Scientist: An aspartate sits directly after two arginines at this site on the target, a 2'-5' RNA ligase superfamily protein from Curtobacterium sp. 9128. What suits such a surface, starting from this 67-residue minibinder?

Target: MERLVVVGTPERLPASVDRANWPVHVTVLPNFVVDGPAVAAVTSIVREAAQLQSAFGVDLGPPAMFGPRRDIPVLLAEHPVFHALHGSLSGSVEPLSGFRPDHVEFWGTRYRPHATIVPGAQSAGARQISITNLAVASLAGPQARVLVNCQLAARS

Starting binder: NDDDDYYDQPGYISDLALFEAILEYKRLDPELFRVALEALRRRRERYKRSGSPRYPQIDRYWRAAMQ

A model of the two together, with the target as the first chain:
Amino acid sequence: MERLVVVGTPERLPASVDRANWPVHVTVLPNFVVDGPAVAAVTSIVREAAQLQSAFGVDLGPPAMFGPRRDIPVLLAEHPVFHALHGSLSGSVEPLSGFRPDHVEFWGTRYRPHATIVPGAQSAGARQISITNLAVASLAGPQARVLVNCQLAARS
Amino acid sequence: NDDDDYYDQPGYISDLALFEAILEYKRLDPELFRVALEALRRRRERYKRSGSPRYPQIDRYWRAAMQ
């Protein structure tokens, strides 16, 4: 059983990420599990989606508080591309062996794209990021191991 | 227990990263500063009520942010 996440990012992620200190990202498929043999199918599905999706800009905001204790500040990252990617990718991974989402309240029609507030992000009156990469990461405790980085198609 | 599944919450950010963001946004983004500061306050109060071993460190962050 492998726990995975799929994220959109402004640039490639490093091979290992501290989950308490992610680089800027917007989650596309929230945490889910599949059986180990299905991991290659997930990475292939995401790579194919990335080949078909042009890089895009997303405006960040308004702020919101996430978590059961409303103490996780985020910027909402609503964009039609995120919803289209979530719909397509979730439909492709749901039939895979052992599939189960960790948080059904953030999956499917309840999906809410967002970015965590991170140090060093330039935001002097402008809150926008460019999504150029899809990554699949395996989650194990406090660490994420990036399995693939898939560059999106060039903007037309 | 308050700390065990925190990594799995959507948008999770550590107490340290939250504190660093507060310091950065203090001059650069007043709305984000206020939201991040309120999140730090809520975590601090929760750790205090629960007796979390994280309380001493988050209290130090809080006091520094309030300078």
């Amino acid at each position: 059983m492998e726990r995975l996440v799929v994220v959109g990012t402004p640039e490639r992620l490093p091979a290992s990420v501290d989950r308490a200190n992610w680089p800027v990202h917007v989650t596309v498929l929230p945490n889910f599990v599949v059986d180990g043999p299905a991991v290659a199918a997930v990475t292939s599905i995401v790579r194919e989606a990335a080949q078909l999706q042009s890089a895009f800009g997303v405006d960040l905001g308004p702020p919101a508080m996430f978590g059961p204790r409303r103490d996780i500040p985020v910027l909402l990252a609503e964009h039609p591309v995120f919803h289209a990617l979530h719909g397509s990718l979730s439909g492709s991974v749901e039939p895979l062996s052992g599939f189960r989402p960790d948080h059904v309240e953030f999956w499917g029609t309840r999906y809410r794209p967002h970015a965590t507030i991170v140090p060093g992000a330039q935001s002097a009156g402008a809150r926008q990021i460019s999504i150029t990469n899809l990554a699949v990461a395996s989650l194990a405790g406090p660490q994420a191991r990036v399995l693939v980085n898939c560059q999106l198609a060039a903007r037309s | 227990n308050d700390d065990d599944d925190y990594y799995d919450q959507p948008g999770y950010i550590s107490d340290l990263a939250l504190f660093e963001a507060i310091l950065e946004y203090k001059r650069l983004d007043p709305e984000l500063f206020r939201v991040a500061l309120e999140a730090l306050r809520r975590r601090r109060e929760r750790y205090k009520r629960s007796g979390s071993p994280r309380y001493p460190q988050i209290d130090r962050y809080w006091r520094a942010a309030m300078q």

Colleague: That is the target's D71, following R69 and R70. Every structure and binding outcome here is computed, not measured. Each design is compared with the reference, the best so far.

Scientist: The binder's A17 grazes the target's A20, N21 and P119, and its L28 grazes A124. Do A17M and L28F weaken or strengthen the predicted grip?

Colleague: Neither; it is essentially unchanged. M17 rests against N21 and P119, while F28 finds no lasting partner.

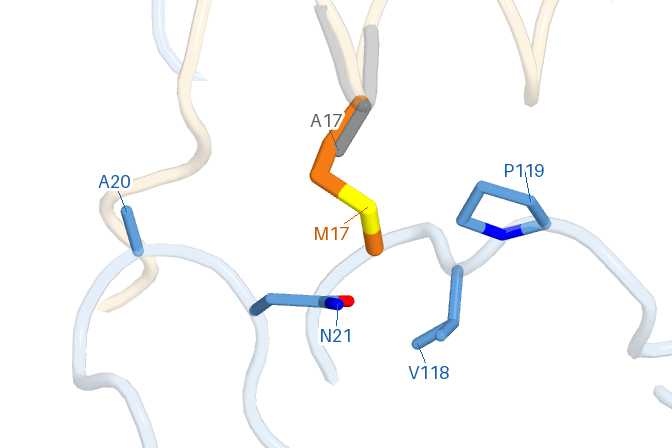
A17M near the target's N21 and P119, with the old side chain gray, the new one orange and target residues blue. Only one of the repeated predictions is pictured each time, with dashes for its possible hydrogen bonds; some don't hold up in repeat predictions, and the text doesn't count them.

Scientist: R43 lies against the target's D71 and hydrogen-bonds to its backbone. Could R43S boost predicted binding?

Colleague: No, a drop is expected. Serine hardly reaches D71, suggesting that arginine's length and charge matter.

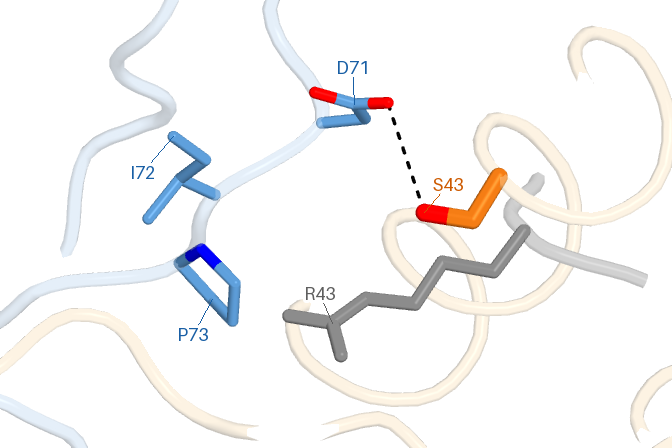
R43S with the target's D71, I72 and P73.

Scientist: D29, in a loop, forms a salt bridge with the target's R127. Is D29N worth it?

Colleague: Probably not; binding is predicted to fall. Neutral asparagine loses the bridge, and the binder's E31 and L32 also let go of R127. The charge may hold that arginine in place.

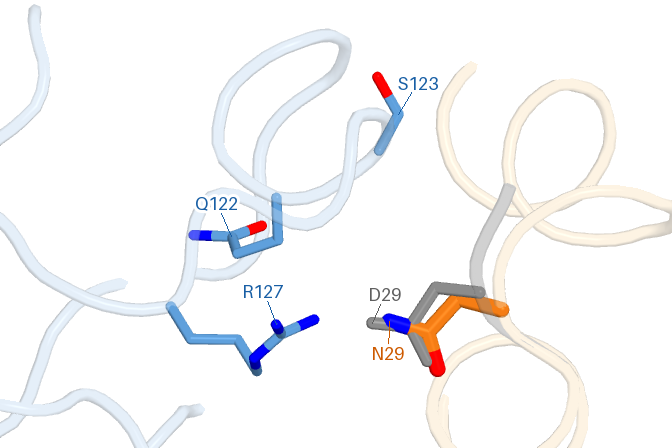
D29N with the target's Q122, S123 and R127.

Scientist: E24 touches the target's P119 and G120, hydrogen-bonding to the G120 backbone. Does E24D loosen or tighten the modelled grip?

Colleague: Neither, really. The shorter acid loses the packing but keeps the hydrogen bond, which may be enough.

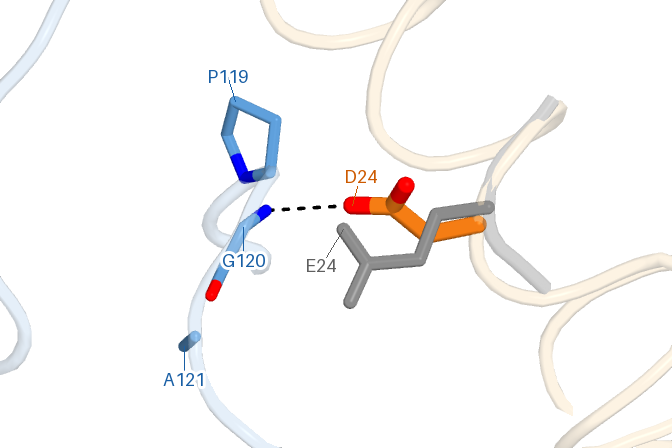
E24D with the target's P119, G120 and A121.

Scientist: V35, on the second helix, sits against the target's P63 and M65. Could V35I boost predicted binding?

Colleague: Yes, a gain is expected, and this becomes the reference. Isoleucine also reaches the target's P73 and I117, probably filling that hydrophobic patch better. The binder's I13 and A21 now meet V118.

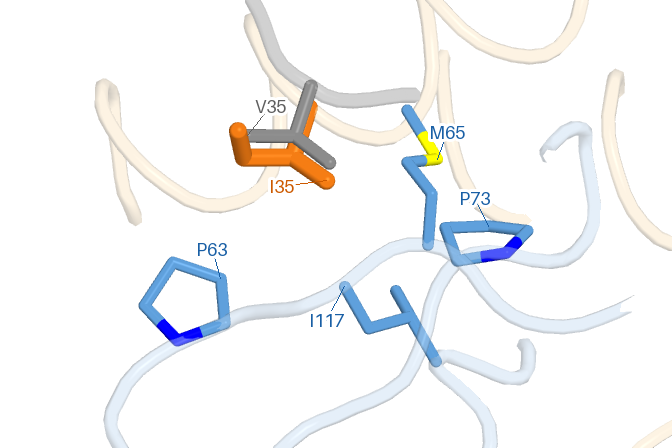
V35I with the target's P63, M65, P73 and I117.

Scientist: E31 touches the target's P63 and pairs with R127, while L32 contacts L75, I117 and R127. Are E31K and L32F worth it?

Colleague: No; binding is predicted to fall sharply. F32 meets P73, L75 and I117, but both positions lose R127. Charge repulsion, the ring's bulk or both could be responsible.

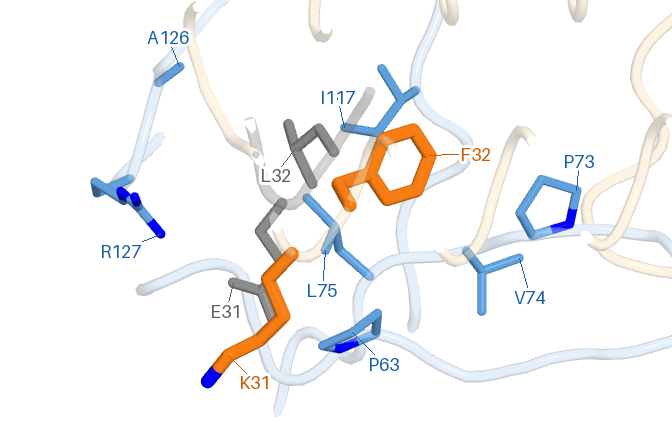
E31K and L32F with the target's P63, L75, I117 and R127.

Scientist: Y7 lies against the target's R19, A20 and P142, with a backbone hydrogen bond to R19. Which way does Y7F shift the predicted grip?

Colleague: It weakens it. Only the A20 contact disappears. The hydroxyl may help seat the ring, though the contacts explain little.

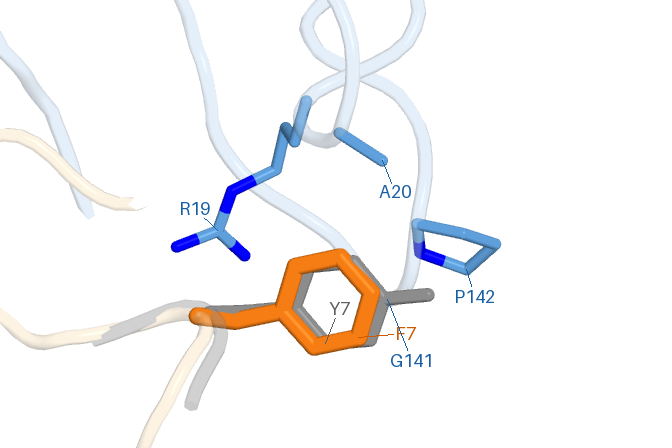
Y7F with the target's R19, A20 and P142.

Scientist: R42 touches the target's M65 and hydrogen-bonds to the R70 backbone. Could R42K improve modelled binding?

Colleague: No, a reduction is expected. Lysine keeps the bond but trades M65 for D71, and the binder's I13 and A21 leave V118. Charge alone seems insufficient.

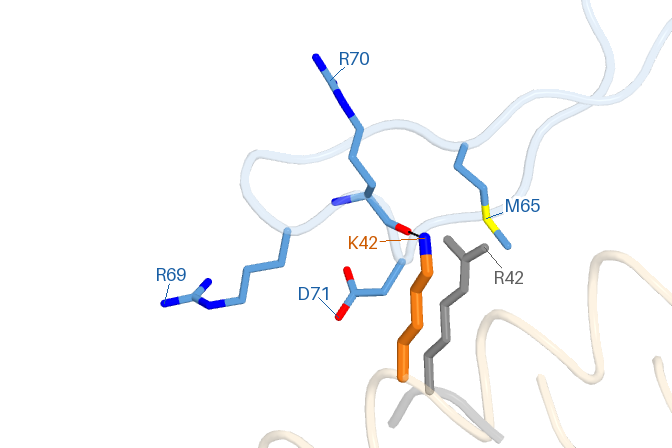
R42K with the target's M65, R70 and D71.

Scientist: R46 bridges to the target's D71 but also presses against the like-charged R69. Is R46L worth it?

Colleague: Probably not; predicted binding falls. Leucine keeps the R69 contact and loses the salt bridge, which apparently outweighs any repulsion.

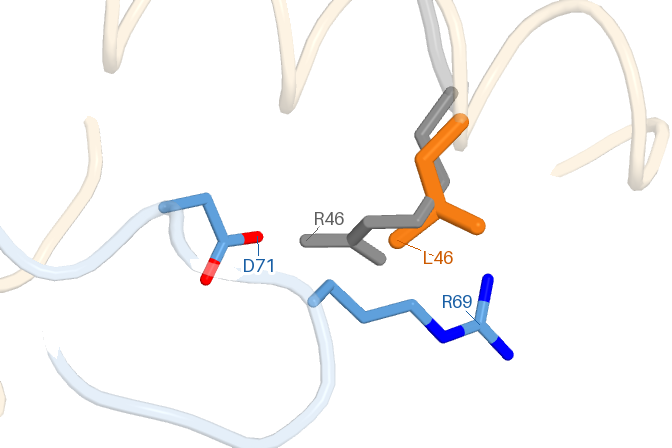
R46L with the target's R69 and D71.

Scientist: A21 touches the target's V118 and P119. Y25 contacts I117 and A126 and hydrogen-bonds to the V118 backbone. Do A21F and Y25V weaken or strengthen the computed grip?

Colleague: They weaken it. F21 meets I117 and P119, V25 has no stable partner, and the binder's I13 leaves T116 and V118. Crowding is plausible, but neither swap is isolated.

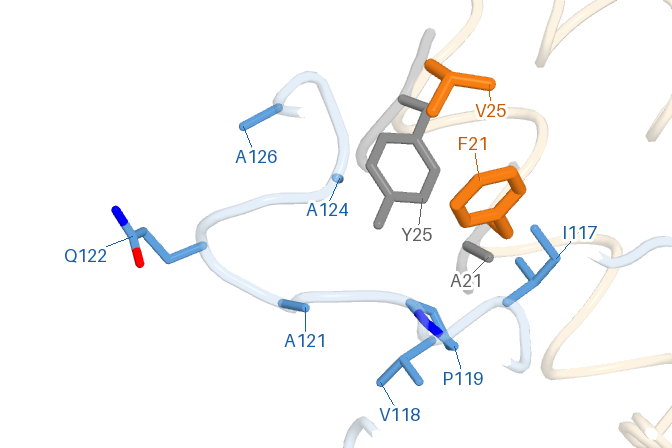
A21F and Y25V with the target's I117, V118, P119 and A126.

Scientist: Back to R43, bonded to the target's D71 backbone. Could R43E boost predicted binding?

Colleague: No, a large drop is expected, and no reliable bound arrangement emerges. An acid facing D71 probably repels it, which would explain why this fares worse than serine.

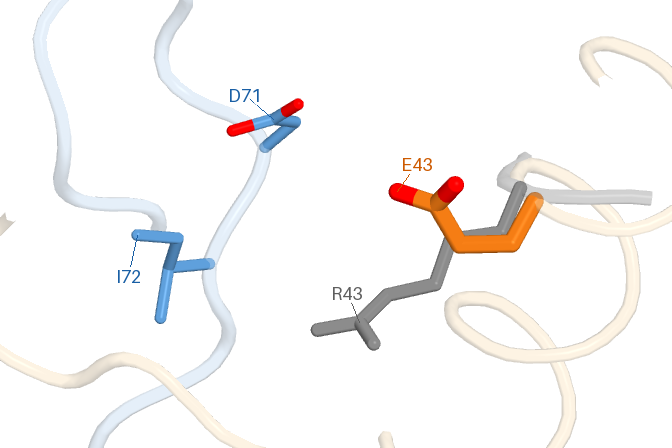
R43E with the target's D71 and I72.

Scientist: Y25 has its ring against the target's I117 and A126 and its bond to V118. Is Y25H worth it?

Colleague: Not for binding; no change is expected. Histidine only brushes I117, V118, Q122 and S123, so tyrosine's particular contacts seem dispensable.

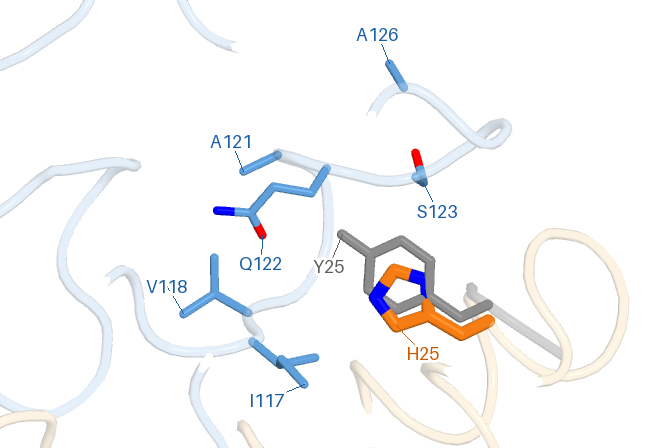
Y25H with the target's I117, V118, Q122 and S123.

Scientist: D2 just grazes the target's R69, and E38 lies against M65. What do D2T and E38S do to the predicted grip?

Colleague: They weaken it. T2 has no lasting contact, S38 scarcely reaches M65, and the binder's A21 leaves V118 and P119. Lost cover over M65 may contribute, though either swap could matter.

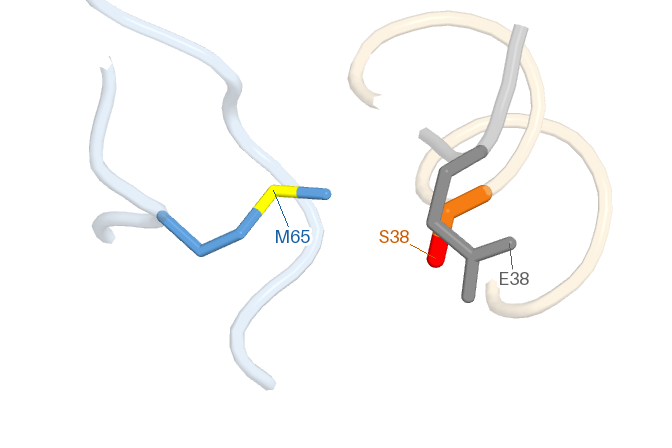
E38S with the target's M65.

Scientist: Y6, in the opening loop, has no stable target contact in the reference. Could Y6D boost predicted binding?

Colleague: Yes, a gain is expected, and it joins V35I in the reference. Aspartate makes no stable contact either, so the contacts don't explain this.

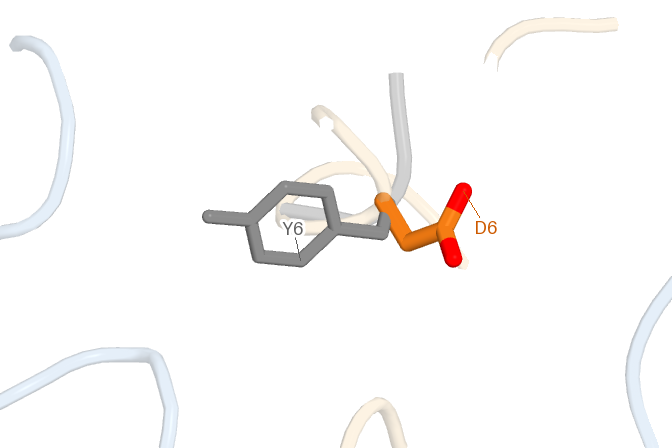
Y6D, with no target residue close enough to draw.

Scientist: G11 makes a backbone hydrogen bond to the target's T116, and E20 touches P119. Are G11D and E20R worth it?

Colleague: Probably not; binding is predicted to fall. Both contacts survive, and D11 adds the target's H114. The loop may need glycine's flexibility, but the charge reversal could equally be responsible.

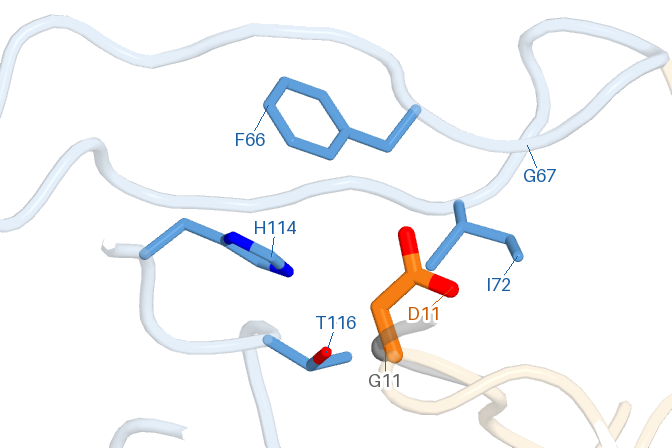
G11D with the target's F66, H114 and T116.

Scientist: S14 touches the target's A20, with a hydrogen bond between their backbones. P56, on the third helix, has no lasting contact. Do S14G and P56G weaken or strengthen the modelled grip?

Colleague: They strengthen it, and both enter the reference. G14 keeps only the backbone bond, and G56 still has no partner. Backbone freedom might help, but neither swap earns separate credit.

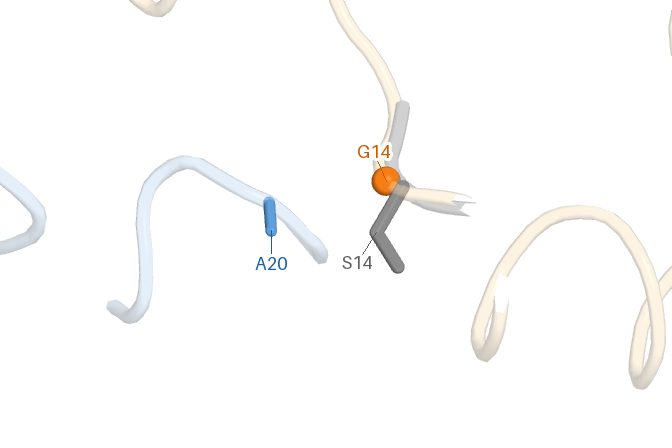
S14G with the target's A20.

Scientist: L28 has no steady partner on the target. Could L28K raise predicted binding?

Colleague: No, it is expected to stay level. Lysine merely brushes the target's S123, so this position seems peripheral.

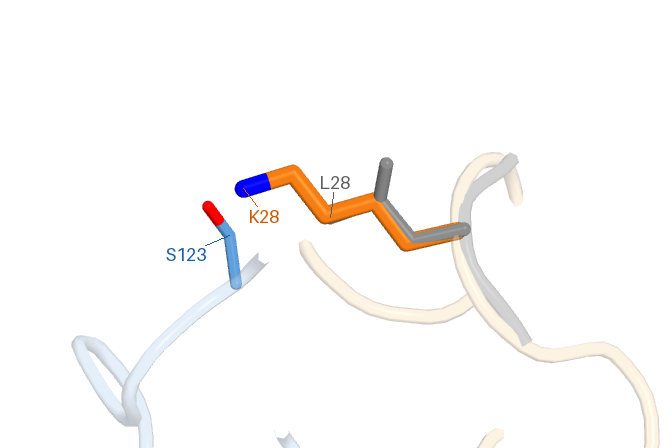
L28K with the target's S123.

Scientist: L18, on the first helix, rests on the target's P73. Is L18A worth it?

Colleague: Probably not; predicted binding falls. Alanine loses P73, and the binder's R43 loses D71, so leucine may support both contacts.

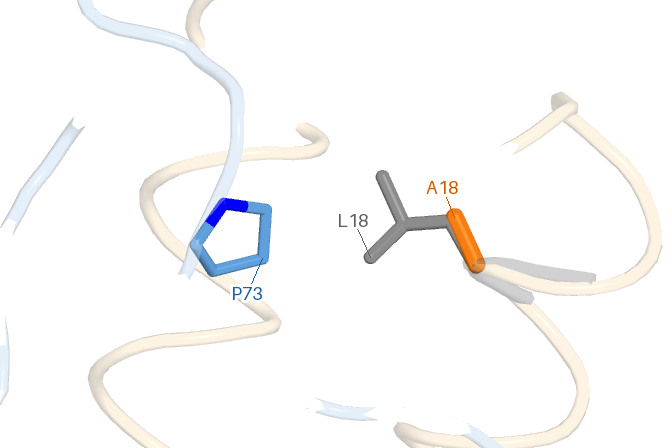
L18A with the target's P73.

Scientist: Which design comes out best?

Colleague: The one carrying V35I, Y6D, S14G and P56G. It is predicted to bind far better than the start, with a confidently modelled interface.

Final binder: NDDDDDYDQPGYIGDLALFEAILEYKRLDPELFRIALEALRRRRERYKRSGSPRYGQIDRYWRAAMQ

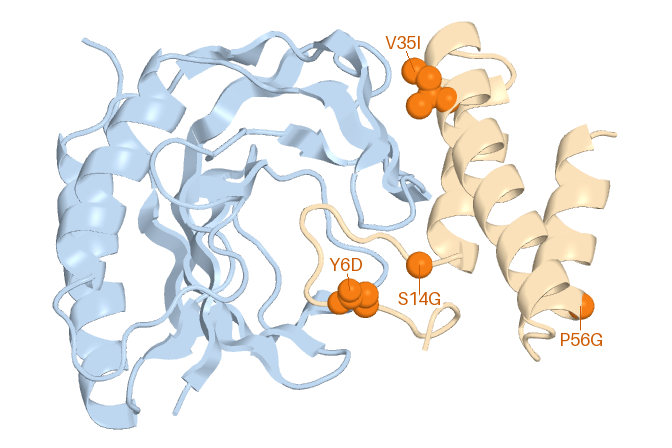
The final complex, with the target pale blue, the binder pale orange and side chains that differ from the start as orange spheres.

Scientist: So what does this target want?

Colleague: The predictions favor a hydrophobic center flanked by complementary charges. The binder's L18, L32 and I35 cover the target's P73, L75, I117 and P63, with isoleucine preferred over valine at 35. On one side, binder arginines 42, 43 and 46 engage the R70 backbone and D71. On the other, the binder's D29 and E31 pair with R127.

The opening loop makes backbone hydrogen bonds to the target's R19, A20, H103 and T116, and does better with tyrosine than phenylalanine at 7. Aspartate at 6 and the glycines at 14 and 56 together are favored for unclear reasons. Binder positions 24, 25 and 28 tolerate some change.

The predictions argue against shortening L18, neutralizing D29 or replacing those three arginines, above all with an acid at 43. Lysine at 31 and phenylalanine at 21 or 32 are also suspect, though each appears only alongside another swap.